Interviewer: The target is an AbiEi antitoxin, a transcriptional regulator from Methylobacteriaceae, and the binder covers a mostly helical surface on it, nonpolar in the middle with charges around the rim. The target sequence is: MAPPLSPLRLELMRRMQAGAAAGQVFTWSDFADLGPHEIVERHLLRLAAVGETAYEASRKSGDWEPFFADFRVMRVARGIYYSPVRNRMTKRPTVPMAENVVAAVVSRLGGRWLVPPEAAAHELGITNLVPARLVVETDLRLQPISLGNRTIEFQTRSARRLHWAGRAGGVVVQALAWAKDLLTGSGDEEERIRIRRCVSRHLSSEKGAEAVAELQACVALVEDWMRDQIDLAMEEAGLDPVFIPSWQTEATGDGEGPDPDETPSGPRP

The starting design, a 69-residue minibinder, is: GFFKLLKRFAKKYGLSKEQEKFLFNQFKPFNDPNLTPKDFFKVAKKARKKFPDIDPFFFYDLFDEYFVR

Co-folded model of the target and the binder:
């Protein structure tokens, strides 16, 4: 039984550092090729214990150079590890992306979770604000997680309310939910155009195709105002609407159609 | 104590007599058990500037053994 601590320890640090700029988090299973669970987890726990002690020393002294030089492994939650990088603006250690932490925690426990509206809006570029508090809907009972200046809180929900969890369409639904007042109420026309442009860019992208298909397939789960906004965003991009059939779009361009309570004409899947 | 660990780790990581003497003299004013992580970092920073070829795991493992374990 050779003492392989240095090679294993080096490779763990190297891989975590490689994901650091992307805000990636890691569990033991990301390193299963390096050894069995007990061995890998023991090394990760040791690396994090050392890193946390060095972090506290640097926090107290104000000198972060030693931490970044040698000690950049932290634990954000039970069994979940990361390597901080130096923030360009603050010069302090970064924290991982909240969505990566949530995905890792919930996935490990076999649960489902719904991306928060503000996080979805940020993903689409609708907002640059990163809220201090994220409330994540999940089917699990979880304690809050501290993430630097931010807190991830969880609300337990039934499976019915988590329909969009893990679905590409859910990002669109949640982002629009965040923007509802801006799109339908308080926002001005410039803001509405900007937001719709963000949605259009996302739906037109390679990643957006799955979202479009899911939104079409689940039309009953998309509110009327939201369907309108999605189709307007597609129109502004020069693309076919998602919810209004092209034959209906051609016929309804004049606007004064039947009572909204009537069953729509034409086939519905 | 710390100085026993310092001597042991200096041998393990193959530090020269000059390197070991420098480290001993730099840590001496902080007197075990009063050595803090802040003081350790000060000495480690100086030592790395003066002797850049010291194995970085020398300081890591010394810090781990004294402050974490």
């Amino acid at each position: 039984m050779a003492p392989p601590l240095s090679p294993l320890r080096l490779e763990l640090m190297r891989r975590m550092q490689a994901g650091a700029a992307a805000g990636q988090v890691f569990t033991w299973s990301d390193f299963a090729d390096l050894g069995p669970h007990e061995i890998v987890e023991r090394h990760l726990l040791r690396l994090a214990a050392v890193g946390e002690t060095a972090y506290e020393a640097s926090r107290k002294s104000g000198d972060w150079e030693p931490f970044f030089a040698d000690f950049r492994v932290m634990r954000v939650a039970r069994g979940i590890y990361y390597s901080p990088v130096r923030n360009r603006m603050t010069k302090r250690p970064t924290v991982p992306m909240a969505e990566n932490v949530v995905a890792a925690v919930v996935s490990r426990l076999g649960g489902r979770w719904l991306v928060p509206p503000e996080a979805a809006a940020h993903e689409l570029g609708i907002t640059n604000l990163v809220p201090a508090r994220l409330v994540v809907e999940t089917d699990l009972r979880l304690q809050p997680i501290s993430l630097g200046n931010r807190t991830i809180e969880f609300q337990t929900r039934s499976a019915r309310r988590l329909h969009w969890a893990g679905r590409a369409g859910g990002v669109v639904v949640q982002a629009l939910a965040w923007a509802k007042d801006l799109l339908t109420g308080s926002g001005d026309e410039e803001e509405r155009i900007r937001i719709r442009r963000c949605v259009s860019r996302h739906l037109s992208s390679e990643k957006g195709a799955e979202a479009v298909a899911e939104l079409q397939a689940c039309v009953a789960l998309v509110e009327d105002w939201m369907r309108d906004q999605i189709d307007l965003a597609m129109e502004e991009a020069g693309l076919d609407p998602v919810f209004i059939p092209s034959w209906q779009t051609e016929a309804t361009g004049d606007g004064e159609g039947p009572d909204p309570d009537e069953t729509p004409s034409g086939p519905r899947p | 104590g710390f100085f026993k660990l310092l001597k042991r780790f200096a041998k393990k990581y193959g530090l020269s007599k000059e390197q070991e003497k420098f480290l001993f003299n730099q840590f001496k004013p902080f007197n075990d058990p009063n050595l803090t992580p802040k003081d350790f970092f000060k000495v480690a920073k100086k030592a790395r500037k003066k002797f850049p070829d010291i194995d970085p795991f020398f300081f890591y493992d010394l810090f781990d053994e004294y402050f974490v374990r």

How do they meet?

Designer: Every structure and binding verdict here comes from computation, not measurement. The binder's third and fourth helices cover target residues including Val50, Thr53, Ala54 and Phe71. Binder Arg48, Asp61 and Asp64 form salt bridges with target Asp70, Arg9 and Arg46, respectively.

Interviewer: Does predicted binding survive Pro37Ile/Phe57Met/Asp61Glu intact?

Designer: No, it weakens. Ile37 keeps proline's contact with target Ala57, but Met57 loses the ring's contact with target Met13. Glu61 gives up the bridge to target Arg9, which binder Asp64 takes over. Either loss could matter, but the changes come together.

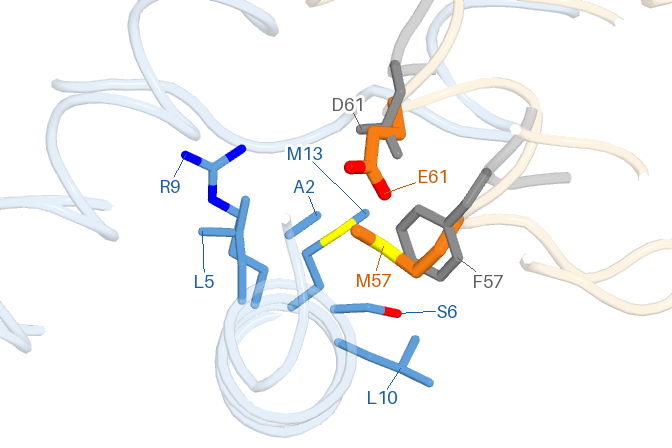
Phe57Met and Asp61Glu near target Arg9, Leu10 and Met13, with old side chains gray, new ones orange and target residues blue. Here and below, any dashes link polar atoms that lie close in one sampled model; only those that persist from model to model count as bonds in the text.

Interviewer: Does Tyr13Phe make the modelled binding better?

Designer: Yes, it goes up, and this candidate becomes the parent. In the first helix, tyrosine grazes target Arg9, while phenylalanine, lacking the hydroxyl, brushes target Met1 and Ala2. Such faint contacts don't explain the gain.

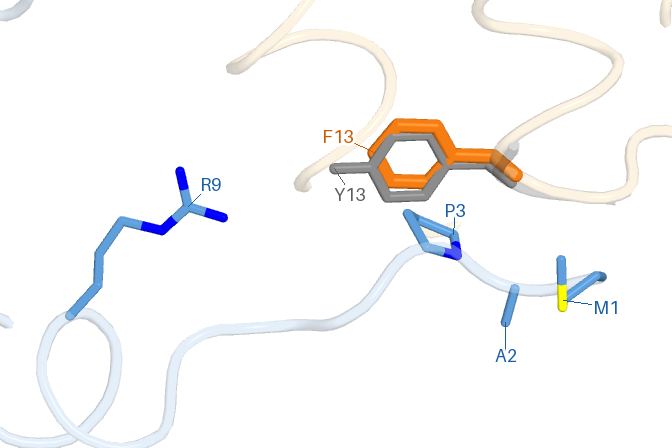
Tyr13Phe with target Met1, Ala2, Pro3 and Arg9.

Interviewer: Is Phe41Leu/Asp64Ser/Arg69Glu predicted to bind worse than the parent?

Designer: Yes, it is worse. Leu41 keeps target Ala54, Pro66 and Phe71 but loses Ala57. Ser64 trades the salt bridge with target Arg46 for a hydrogen bond and leaves Val50. Glu69 removes a like charge near Arg46 but hardly reaches it. Losing the bridge is a plausible cost, though not isolated.

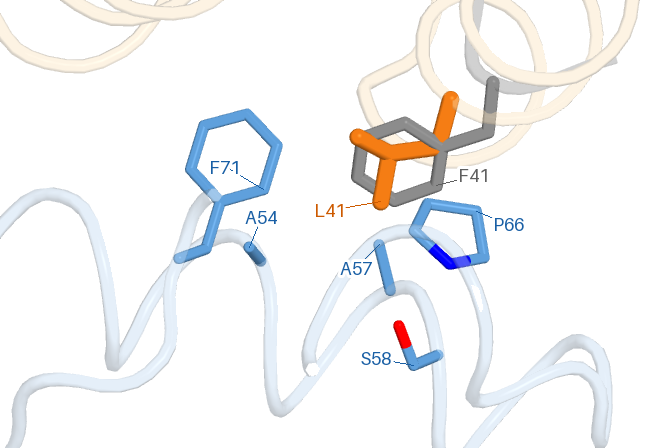
Phe41Leu with target Ala54, Ala57, Pro66 and Phe71.

Interviewer: Before I order Phe67Arg, is it expected to hurt binding?

Designer: Yes, badly, and the complex cannot be placed reliably. Phe67, in the fourth helix, only skims target Thr53. I suspect the ring supports the binder's own packing, which a charged side chain would do poorly.

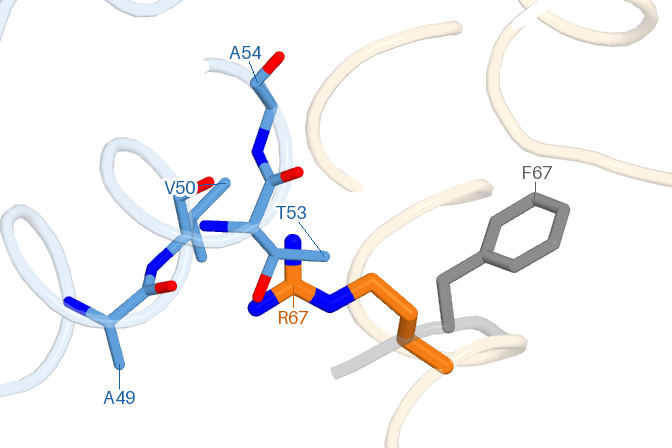
Phe67Arg, laid onto the parent's pose, near target Val50 and Thr53.

Interviewer: Does Val68Met disrupt the predicted association?

Designer: Yes, severely, leaving no trustworthy pose. Val68 nestles against target Ala49, Val50 and Thr53. Methionine is also nonpolar, but may be too long for that spot.

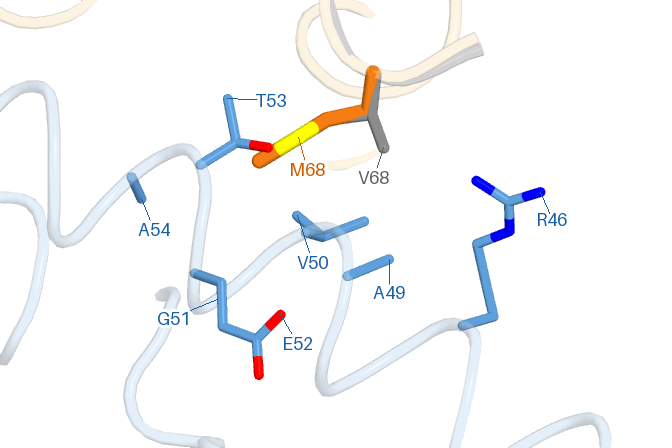
Val68Met, laid onto the parent's pose, beside target Ala49, Val50 and Thr53.

Interviewer: Does modelled binding come through Asp61Glu alone?

Designer: No, it weakens greatly. Aspartate bridges to target Arg9, whereas glutamate scarcely meets it, and binder Asp64 again picks up that arginine. The charge is unchanged, so the extra methylene probably spoils the geometry.

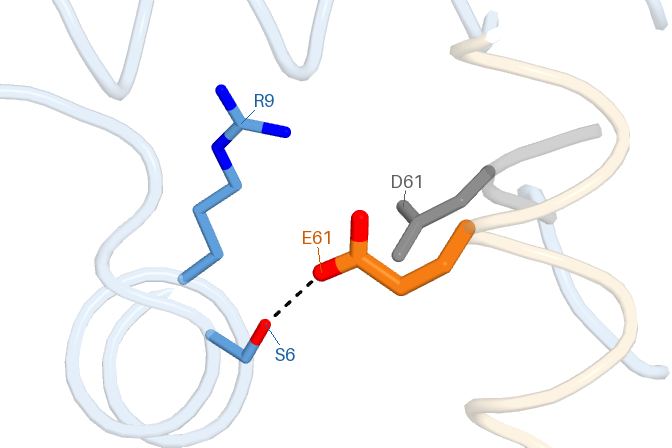
Asp61Glu with target Ser6 and Arg9.

Interviewer: Does Phe13Leu improve the predicted binding?

Designer: No, it binds worse. The light touch on target Met1 and Ala2 disappears. That is little to lose, so the ring may matter more within the binder.

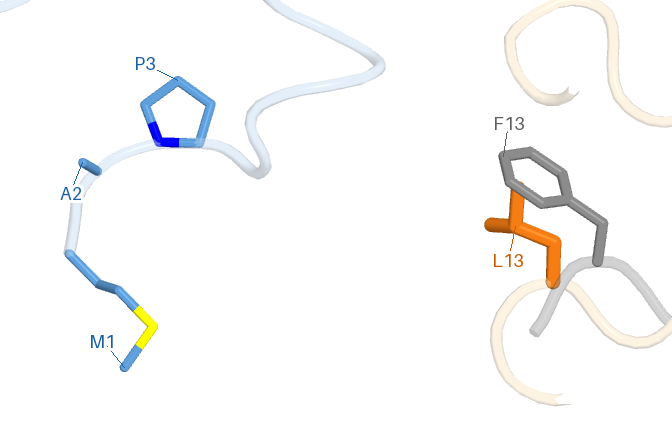
Phe13Leu near target Met1, Ala2 and Pro3.

Interviewer: Is Asn25Glu/Phe57Ile/Asp61Glu worse than the parent in the predictions?

Designer: Yes, far worse, with no dependable pose. Asn25, in the second helix, has no lasting target contact, while Phe57 covers target Leu5, Arg9, Leu10 and Met13. Isoleucine may cover less, but Asp61Glu is already very costly alone, so I can't judge the other two.

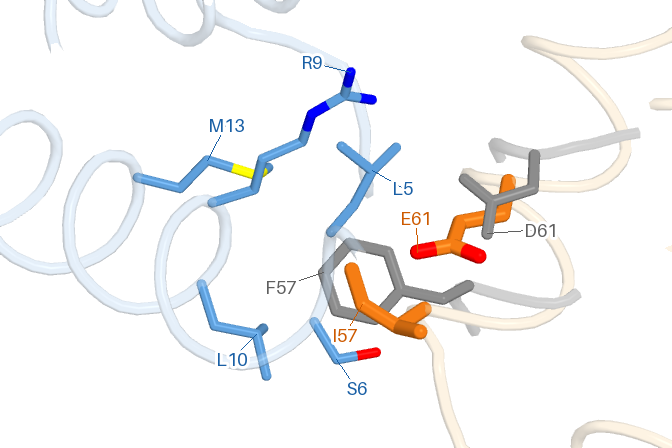
Phe57Ile and Asp61Glu near target Leu5, Arg9, Leu10 and Met13.

Interviewer: If I order Phe13Ser, should I expect it to hurt binding?

Designer: Yes, predicted binding suffers heavily. Serine, like leucine, loses touch with target Met1 and Ala2. With tyrosine also behind phenylalanine, I infer that this position prefers a large, wholly nonpolar ring.

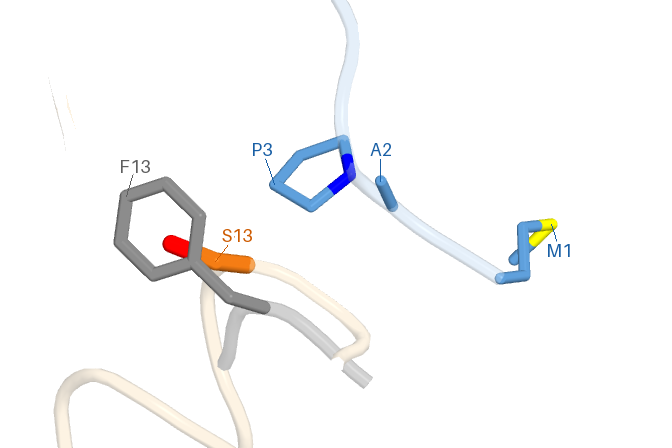
Phe13Ser near target Met1, Ala2 and Pro3.

Interviewer: Does Val68Asn disrupt the modelled association?

Designer: Yes, though less than methionine does. Asparagine stays against target Thr53 and hydrogen-bonds to it, but leaves Ala49 and Val50. Binder Tyr60 also gains a hydrogen bond to the backbone of target Leu47. These bonds apparently don't repay the lost nonpolar fit.

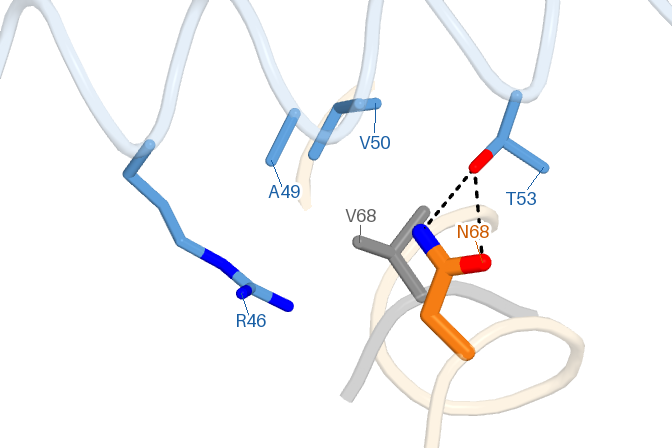
Val68Asn with target Ala49, Val50 and Thr53.

Interviewer: Does predicted binding survive Phe41Leu by itself?

Designer: Yes, and it improves, giving a new parent. From the third helix, leucine still meets target Ala54, Pro66 and Phe71, although both it and binder Pro37 lose target Ala57. Perhaps the smaller side chain seats more comfortably. This also suggests that the earlier combination suffers from Asp64Ser, Arg69Glu or both.

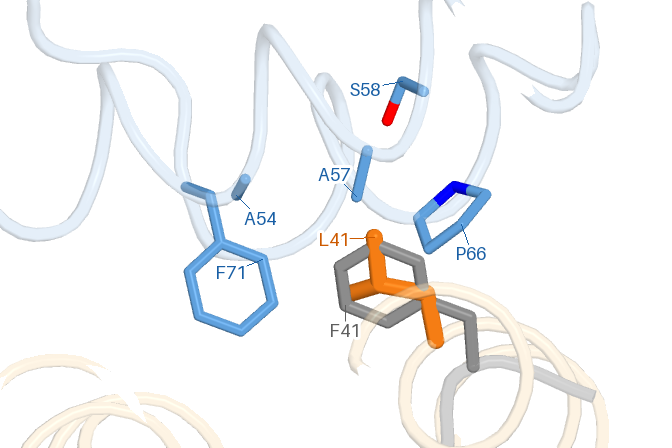
Phe41Leu with target Ala54, Ala57, Pro66 and Phe71.

Interviewer: Does Arg69Tyr give better computed binding?

Designer: No, much worse, and the pose becomes uncertain. The binder's terminal Arg69 lies against target Arg46 despite their like charges. Removing that repulsion sounds helpful, so the contacts offer no clear explanation.

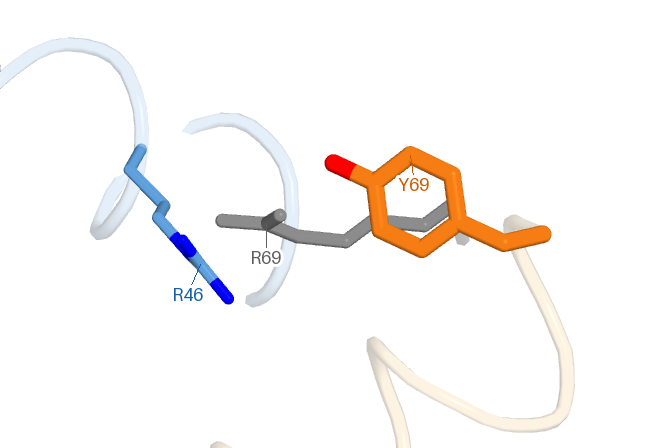
Arg69Tyr, laid onto the parent's pose, near target Arg46.

Interviewer: Is Leu41Ser/Arg48Lys/Phe57Glu predicted to be worse than the parent?

Designer: Yes, by a wide margin, with no reliable complex. Polar side chains replace Leu41 by target Pro66 and Phe71, and Phe57 by target Leu10 and Met13. Lysine keeps the charge but may bridge to target Asp70 less well. Any of these could contribute.

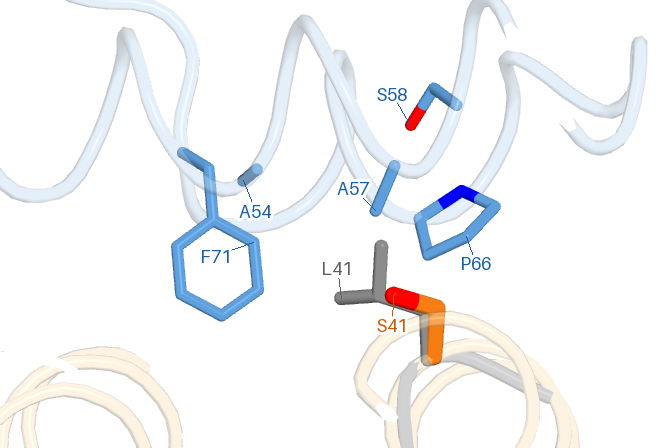
Leu41Ser, laid onto the parent's pose, near target Ala54, Pro66 and Phe71.

Interviewer: Before Phe40Ile goes on the order sheet, does it hurt predicted binding?

Designer: Yes, greatly, and no convincing pose emerges. Phe40 makes no sustained contact with the target, so the interface doesn't explain this. It may brace the third helix in a way the smaller, branched isoleucine cannot.

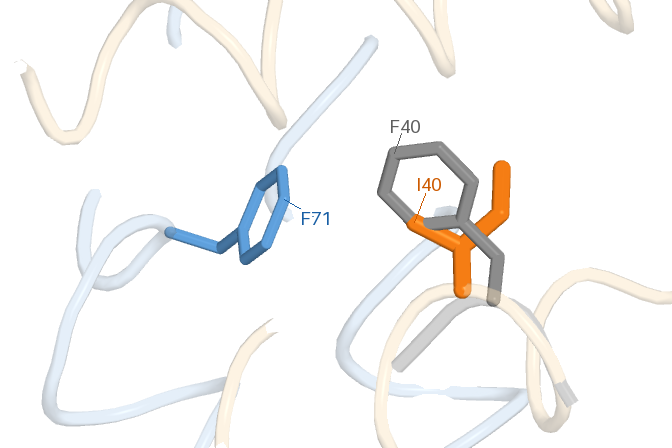
Phe40Ile, laid onto the parent's pose, with target Phe71.

Interviewer: Does Phe57Gln/Phe59Ile/Val68His disrupt the computed association?

Designer: Yes, drastically, leaving the placement unresolved. In the parent, Phe57 rests on target Arg9, Leu10 and Met13, Phe59 grazes Asp70 and Phe71, and Val68 meets Val50 and Thr53. Making two nonpolar contacts polar is a likely cost, but I can't divide the blame.

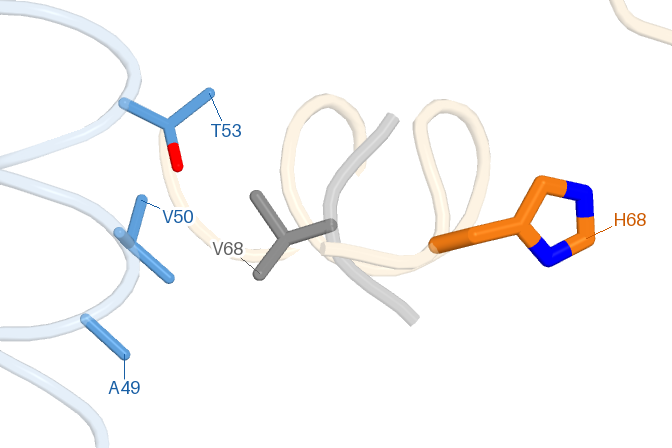
Val68His, laid onto the parent's pose, beside target Ala49, Val50 and Thr53.

Interviewer: Does modelled binding hold up under Lys38Glu/Phe59Leu/Glu65Gln?

Designer: Yes, it improves, and this is the new parent. Position 38 moves from target Ser61 to Ala57 and Lys60, where a negative charge may be welcome, though no salt bridge appears. Leu59 loses the ring's faint contacts, and position 65 stays clear of the target. Binder Tyr60 also leaves target Leu47, and Arg69 no longer rests on Arg46. No single change can take the credit.

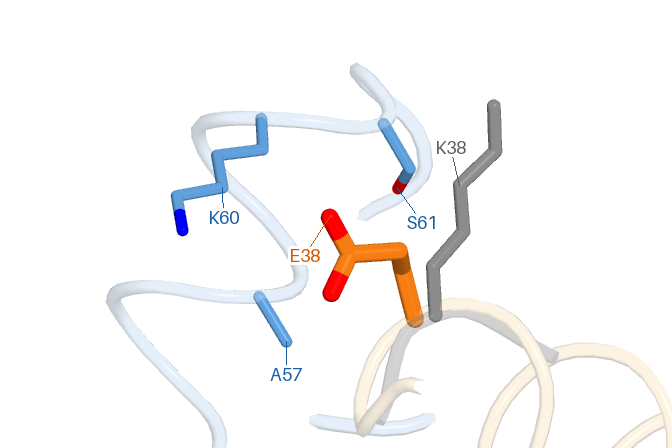
Lys38Glu with target Ala57, Lys60 and Ser61.

Interviewer: Does Glu38Ile/Phe63Tyr/Asp64Glu raise the predicted binding?

Designer: No, it falls sharply, without a credible pose. Ile38 removes the charge near target Lys60. Tyr63 adds a hydroxyl where phenylalanine sits among target Val50, Thr53, Ala54 and Phe71, and Glu64 lengthens the side chain bridging to Arg46. Burying that hydroxyl could be costly, but the effects aren't separable.

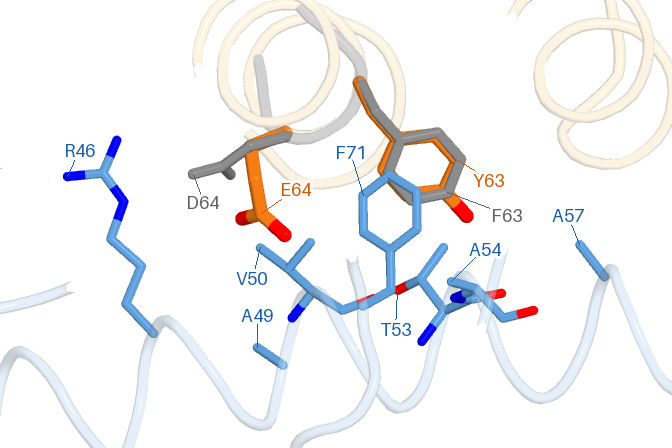
Phe63Tyr and Asp64Glu, laid onto the parent's pose, near target Arg46, Val50, Thr53 and Phe71.

Interviewer: Which design comes out best overall?

Designer: The one carrying Tyr13Phe/Lys38Glu/Phe41Leu/Phe59Leu/Glu65Gln, which is predicted to bind far better than the start and has a confidently modelled interface. Its sequence is: GFFKLLKRFAKKFGLSKEQEKFLFNQFKPFNDPNLTPEDFLKVAKKARKKFPDIDPFFLYDLFDQYFVR

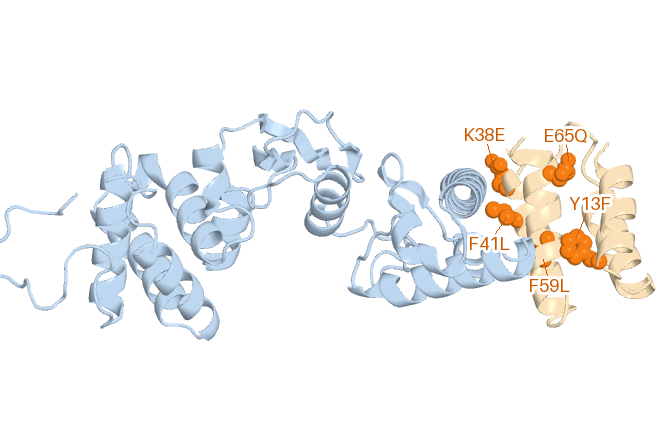
The final complex, with the target pale blue, the binder pale orange and side chains that differ from the start as orange spheres.

Interviewer: So what does this target want from a binder?

Designer: The predictions favor a closely fitted nonpolar centre. Binder Leu41, Tyr60, Phe63 and Val68 together cover target Ala49, Val50, Thr53, Ala54, Pro66 and Phe71, with Phe57 on Leu10. Leucine beats phenylalanine at 41, and compact valine beats longer or polar alternatives at 68.

Around the rim, they favor aspartates at binder 61 and 64 for target Arg9 and Arg46, Arg48 for target Asp70, and Lys45 for target Asp63 and Glu65, with Glu38 near target Lys60. Of these, only Asp61 is examined alone, and even glutamate is a poor substitute.

They also favor keeping binder Phe13, Phe40, Phe67 and Arg69, whose contacts understate their predicted importance. Avoid putting polar groups on the nonpolar patches, lengthening side chains that already fit, and assuming that a residue which hardly meets the target is free to change.